User: The target is a DUF2213 domain-containing protein from Escherichia coli.

Target sequence: MLLTEIEAAKQIRDGQLPSPYQFSNMWLVNLRITGTGMAYRAEEKEFVWRSPQTYLNPQFLERCAGVPVIIDHPESKTLEDVGERSRIIGTVMLPYIRGDEVWGVCRIYGQEIIDYIQKARGEVSTSPSVVFCGASGGAEVPDVMGEDNFFIEGTPFLIDHVALVPLGVWDKGGNQTTSKQN

Starting minibinder: MVRLRKGGLEVIIRPKDPDVLERDERAGRELAEFLVERIPKFTAEQLAALEAILNEGFPDMFEIELKPKRN

A model of the two together, with the target as the first chain:
Amino acid sequence: MLLTEIEAAKQIRDGQLPSPYQFSNMWLVNLRITGTGMAYRAEEKEFVWRSPQTYLNPQFLERCAGVPVIIDHPESKTLEDVGERSRIIGTVMLPYIRGDEVWGVCRIYGQEIIDYIQKARGEVSTSPSVVFCGASGGAEVPDVMGEDNFFIEGTPFLIDHVALVPLGVWDKGGNQTTSKQN
Amino acid sequence: MVRLRKGGLEVIIRPKDPDVLERDERAGRELAEFLVERIPKFTAEQLAALEAILNEGFPDMFEIELKPKRN
Repeated sequence: MLLTEIEAAKQIRDGQLPSPYQFSNMWLVNLRITGTGMAYRAEEKEFVWRSPQTYLNPQFLERCAGVPVIIDHPESKTLEDVGERSRIIGTVMLPYIRGDEVWGVCRIYGQEIIDYIQKARGEVSTSPSVVFCGASGGAEVPDVMGEDNFFIEGTPFLIDHVALVPLGVWDKGGNQTTSKQN
Repeated sequence: MVRLRKGGLEVIIRPKDPDVLERDERAGRELAEFLVERIPKFTAEQLAALEAILNEGFPDMFEIELKPKRN
């Protein structure tokens, strides 16, 4: 029996099909979308708290569906100009909760993703880009915590994209995340 | 509930949801470890001010208590 793309994605999520998986004209790739808890953003010299309650729920998963996947972050924080938008290679298709993280099986078009994954020996990392606005966007703890900032995130206004990167903030200083199922 | 002590500081983090999940307790432990390691040696008044700011940041998830503590 032929699988639909969503049925194949569910089997990838469940470990019954490999990632990356070729499906007709695209690739299905299992990727971490984001972690939760504490992380450190070295470029901003900032510790961040990302709430499990805000992210590890069906409402947030619903927001993840269709989020663009891009190789490397744009120079701006969001996909604002044509050059950055032209680097979109796919979208999150089947978001799901895995432990204290949000993962997703993503549909990806083009050979570039496979070349990228093969060069990394199947080990890739991700970095979500989210935008916060207004009072519900979080709280910055004053500079009494030393030289680094501390930001307590609220609910993100926008989930802009997921970037494929060599090292992601939500790796939390460990080994590179895996995009492959085990 | 998470309780950590270091260097004359006690950090207590209580989940507000009575049905707290194990992943939420792990996250609370990470936060407590961060706080106990990085908060400078403050007076009780300074700790109370910081405590108020932290609790404003976690209105629905945690209740946070910072106490001066002697070894």

All structures and effects here are computed predictions of how the two chains meet, not measurements.

The first variant is F62W. The binder's F62, on a strand, rests against target W49. Does the edit weaken or strengthen predicted binding?

Model: It weakens it, and the starting design remains the running best. The variant has no reliable placement on the target, so its contacts are unknown. The larger ring may not fit beside W49.

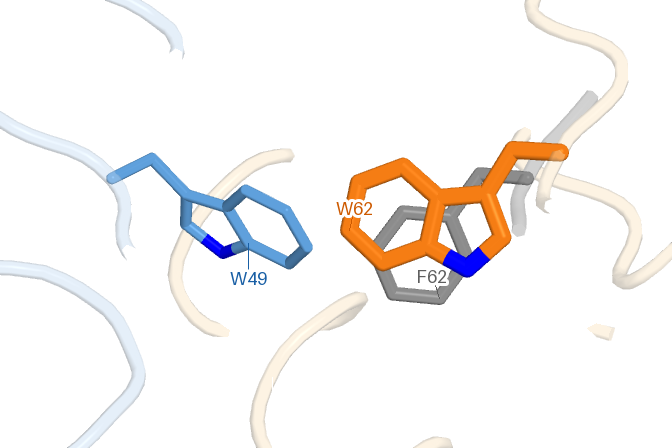
F62W beside target W49, with the old side chain in gray, the new one in orange and target residues in blue. Here and below, any dashes link polar atoms that lie close in one sampled model; only those that persist from model to model count as bonds in the text.

User: Next come Q46R, E56A and F58M together. The binder's Q46 and E56, on its second helix, make no lasting contact, while loop residue F58 lies against target W49 and I152. How would you characterise the predicted effect?

Model: Very favourable, and all three edits enter the running best. R46 hydrogen-bonds to the backbone of target D143, M58 keeps the W49 and I152 contacts, and A56 stays clear. Binder P40 leaves target V144. Arginine's reach or methionine's flexibility could help, but this variant cannot separate them.

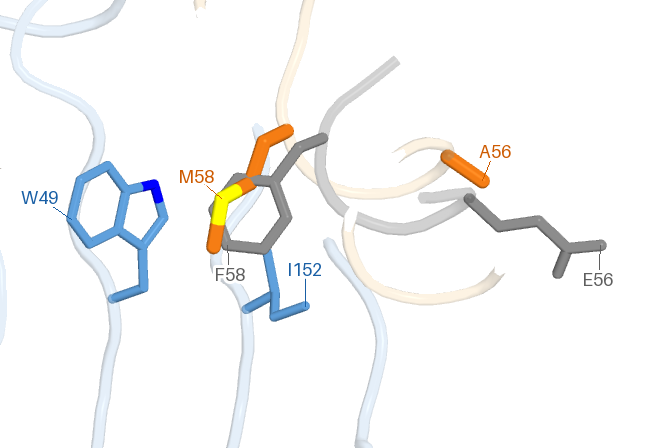
F58M and E56A, with target W49 and I152.

User: The binder's E33, on the first helix, has no stable target contact. Can the E33R variant out-bind the running best?

Model: Yes, it is predicted to, and E33R is carried forward. R33 makes no stable contact either, but binder R23 now meets target P52, binder E30 meets target G37, and a backbone hydrogen bond links binder D60 to target Q53. The charge reversal may act indirectly, by settling the helix.

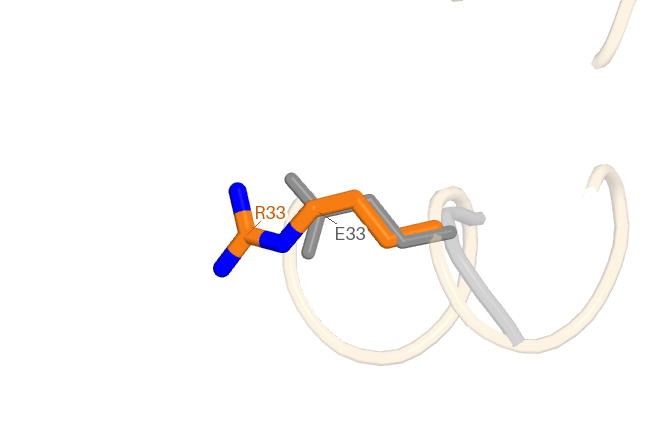
E33R, with no target residue near enough to draw.

User: The binder's E63, on a strand, also lacks a regular partner on the target. Is the effect of E63D on predicted affinity positive, negative or null?

Model: Negative, so E63 stays. D63 has no partner either, yet binder R23, E30 and R46 lose their links to target P52, G37 and D143, respectively. Local contacts don't explain this, though aspartate generally suits strands less well than glutamate.

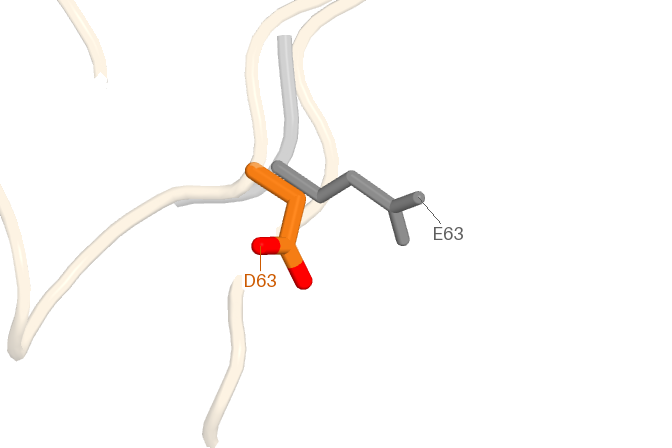
E63D, with no target residue within drawing range.

User: Now take F34L, L54V and M61Y. The binder's F34, on the first helix, nestles among target M38, F47, M145 and F150. Its L54, on the second, grazes F150 and I152, and its loop residue M61 touches W49, P52 and Q53. Which way does predicted affinity move?

Model: Sharply downward, and none is kept. The prediction cannot dock this variant with confidence. Shrinking F34 and L54 might leave a hydrophobic patch underfilled, and tyrosine might crowd position 61, but no single edit can be blamed.

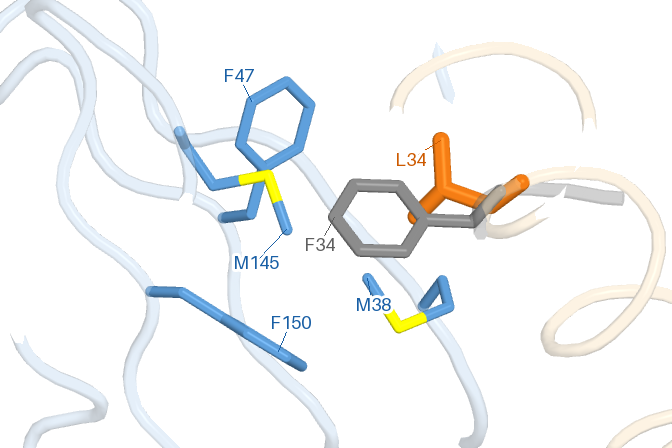
F34L laid onto the earlier design's pose, with target M38, F47, M145 and F150.

User: Consider A27V, F34Y and R46K. On the binder, first-helix A27 touches target P52, F34 sits in that same hydrophobic patch, and R46 bonds to the D143 backbone. Do they weaken or strengthen predicted binding?

Model: They weaken it greatly and are dropped. V27 adds target W49 and D100, but Y34 loses F150 and K46 only brushes D143. Binder R23 also loses P52 and its hydrogen bond to target L56, and binder E30 loses G37. A hydroxyl may be unwelcome in the patch, or valine may displace the helix; the effects are entangled.

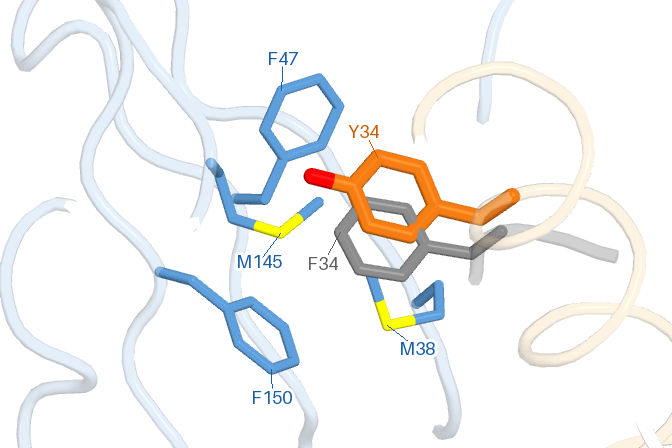
F34Y, with target M38, F47, M145 and F150.

User: M58F restores the binder's original residue, where methionine now contacts target W49 and I152. What is the predicted effect?

Model: Strongly unfavourable, so M58 stays. F58 touches the same residues and binder L54 gains target V141, but the bond between binder D60 and target Q53 disappears. Flexible methionine probably fits here better than a rigid ring, which suggests that F58M contributed to the earlier gain.

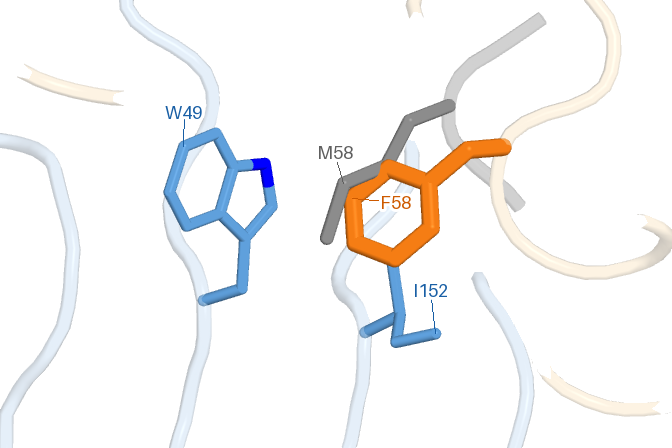
M58F, with target W49 and I152.

User: The binder's L31, on the first helix, leans on target W49. Can the L31V variant out-bind the running best?

Model: No, it is predicted to fall far short, and L31 is retained. V31 touches target M38 as well as W49, but binder R23 loses its hydrogen bond to the target's L56 backbone. Valine is shorter and less suited to helices, so it may alter how this helix sits.

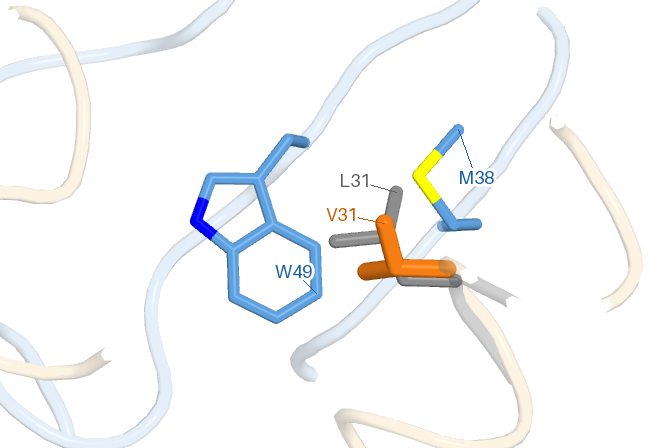
L31V, with target M38 and W49.

User: F42M, D60A and M61Q all alter binder loops. F42 touches target V144, D60 has the backbone bond with Q53, and M61 covers W49, P52 and Q53. Is their effect on predicted affinity positive, negative or null?

Model: Negative, and the running best stands. M42 and A60 hold no lasting contacts. Q61 hydrogen-bonds to target W49 and S51 and touches Q53, but leaves P52. Binder L54 gains V141, while binder R23 and R46 lose P52 and D143. The new polar bonds apparently cannot offset the combined losses.

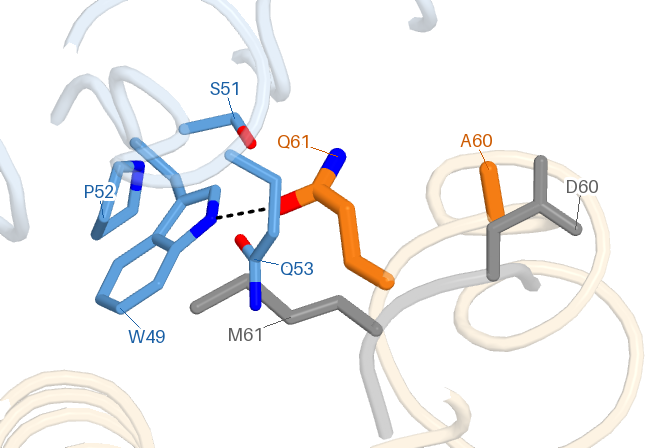
M61Q and D60A, with target W49, S51, P52 and Q53.

User: What about E30D with M58E? The binder's E30, on the first helix, touches target G37 and M38, hydrogen-bonds to the M38 backbone and forms a salt bridge with K172. Its M58 lies against W49 and I152. Where does predicted affinity go?

Model: Steeply downward, so both are discarded. D30 holds none of those contacts, and E58 trades its hydrophobic packing for a hydrogen bond to W49. Binder L54 gains V141, but the links to target P52 from R23, D143 from R46 and Q53 from D60 vanish. Aspartate is probably too short, and a charge may be costly at 58.

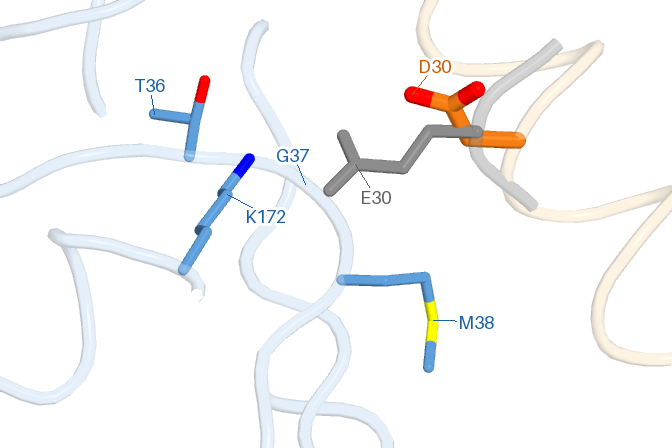
E30D, with target T36, G37, M38 and K172.

User: E30T alone replaces that same binder glutamate, the partner of target G37, M38 and K172. Does it weaken or strengthen predicted binding?

Model: It weakens it greatly, and E30 stays. T30 only skims M38, with no hydrogen bond or salt bridge. Binder P40 regains V144, but binder R23, R26 and R46 lose target P52, D100 and D143, respectively. Together with E30D, this suggests the position needs glutamate's length as well as its charge.

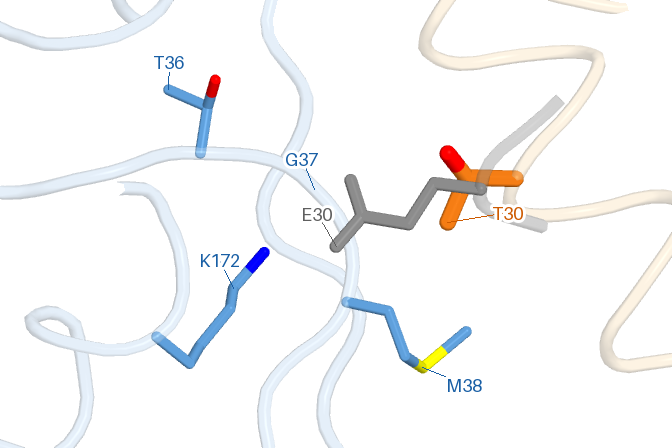
E30T, with target T36, G37, M38 and K172.

User: Next are A27V, L54Y and M58Q. The binder's A27 touches target P52, its L54 grazes F150 and I152, and its M58 contacts W49 and I152. How would you describe the predicted effect?

Model: Very unfavourable, and nothing carries forward. The binder shifts on the target. V27 adds W49 and D100, Y54 takes over W49 and I152, and Q58 merely skims G154 and T155. Binder R46 gains target P142 and V144, but binder E30 loses its M38 hydrogen bond and nears the like-charged target D100. Extra bulk at 27 and 54 may push the binder out of register.

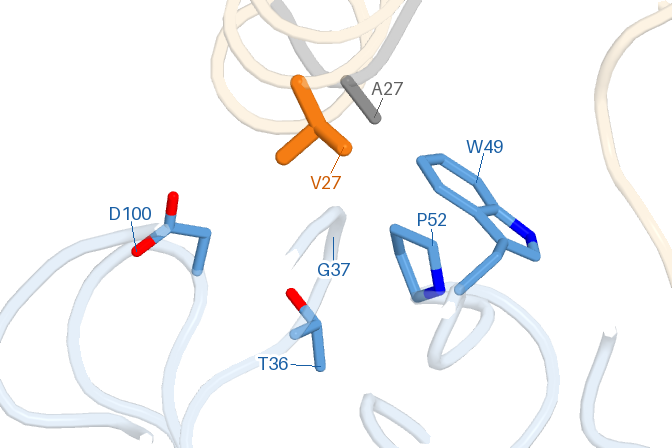
A27V, with target T36, G37, W49, P52 and D100.

User: E30M, F34Y and R38N all lie on the binder's first helix. E30 bonds to target M38 and K172, F34 contacts M38, F47, M145 and F150, and R38 lies along F47 and M145. Can this variant out-bind the running best?

Model: No, it is predicted to fall far behind and is set aside. No trustworthy bound arrangement emerges. Methionine cannot form the salt bridge, tyrosine adds polarity to a hydrophobic patch, and asparagine lacks arginine's long stem. Any of these could contribute.

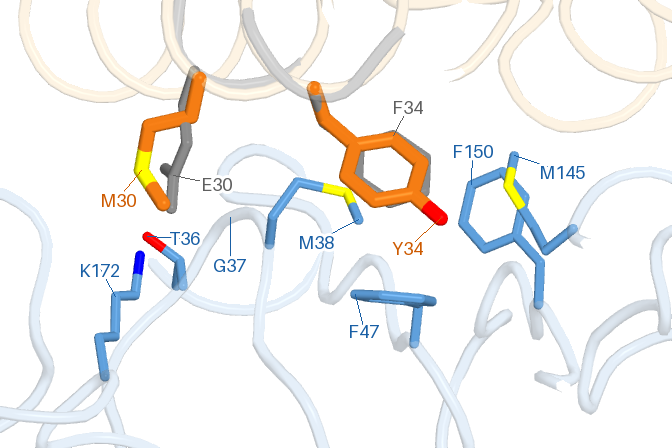
F34Y and E30M laid onto the earlier design's pose, with target T36, G37, M38, F47, M145, F150 and K172.

User: Now R26M with M61L. The binder's R26, on the first helix, forms a salt bridge with target D100, and its M61 touches W49, P52 and Q53. Is the effect on predicted affinity positive, negative or null?

Model: Strongly negative, so neither is adopted. M26 has no lasting contact, and L61 keeps P52 and Q53 but loses W49. Binder R23 and A27 both leave P52, and binder E30 leaves G37. Losing the salt bridge may loosen the helix, though leucine's share is unknown.

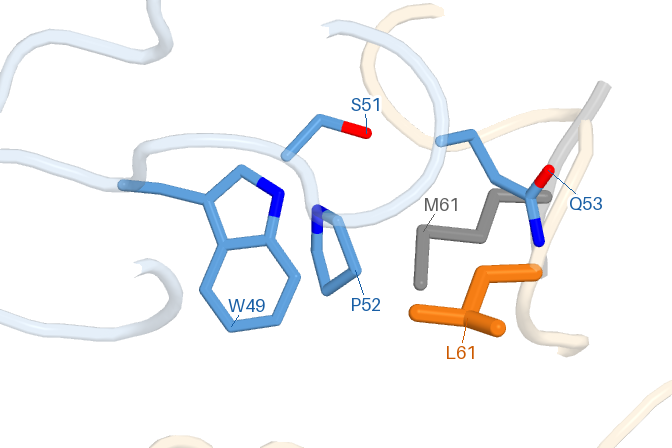
M61L, with target W49, S51, P52 and Q53.

User: Take L21K with M61I. The binder's L21, on the first helix, has no stable target contact, and its M61 touches W49, P52 and Q53. In which direction does predicted affinity move?

Model: Upward, and both edits join the running best. K21 stays clear of the target, I61 touches P52 and Q53 but not W49, and binder E30 loses G37. The contacts don't explain the gain, and neither edit is isolated. Since I61 has the same partners as L61, losing W49 alone is unlikely to explain the previous variant's drop.

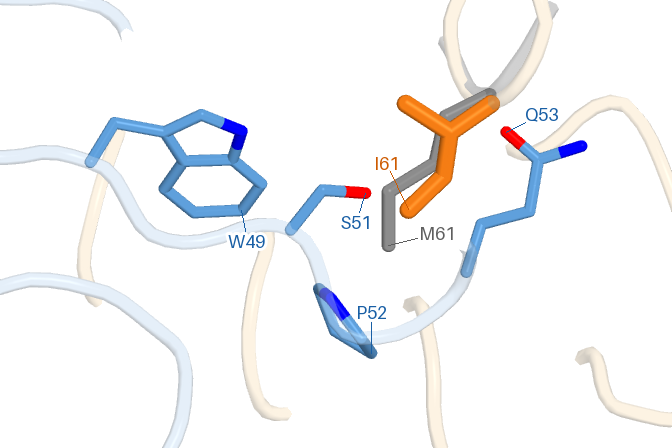
M61I, with target W49, S51, P52 and Q53.

User: Which design is best overall, and what does this target want from a binder?

Model: The best carries L21K, E33R, Q46R, E56A, F58M and M61I. It has a confidently modelled interface and is predicted to bind far better than the starting design.

Final sequence: MVRLRKGGLEVIIRPKDPDVKERDERAGRELARFLVERIPKFTAERLAALEAILNAGMPDIFEIELKPKRN

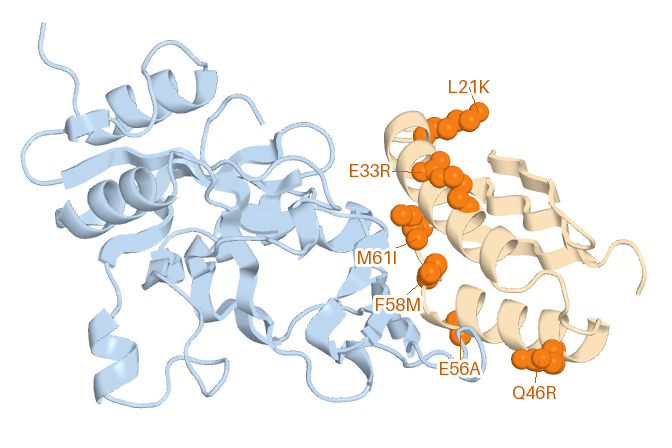
The whole final complex, with the target in pale blue, the binder in pale orange and side chains that differ from the start as orange spheres.

The predictions favor a hydrophobic centre held by polar anchors. The binder's first helix places small A27 against target W49 and P52, L31 against W49, F34 among M38, F47, M145 and F150, and the stem of R38 along F47 and M145. Long charged side chains secure it: binder E30 reaches the target's M38 backbone and K172, R26 pairs with D100, and R23 bonds to the L56 backbone.

Binder F42, L50 and I53 offer hydrophobic surfaces to target V141, P142 and V144, beside the bond from binder R46 to the D143 backbone. Around target W49, the predictions favor flexible methionine at binder position 58 and phenylalanine at 62, with hydrophobic I61 nearby on target P52 and Q53.

Single edits argue against threonine at binder position 30, valine at 31, phenylalanine at 58 and tryptophan at 62. Combined edits cast less certain doubt on enlarging A27, replacing F34, removing the charge of R26, or making 58 or 61 polar. Positions without target contacts matter too, as the predictions favor arginine over glutamate at 33 and glutamate over aspartate at 63.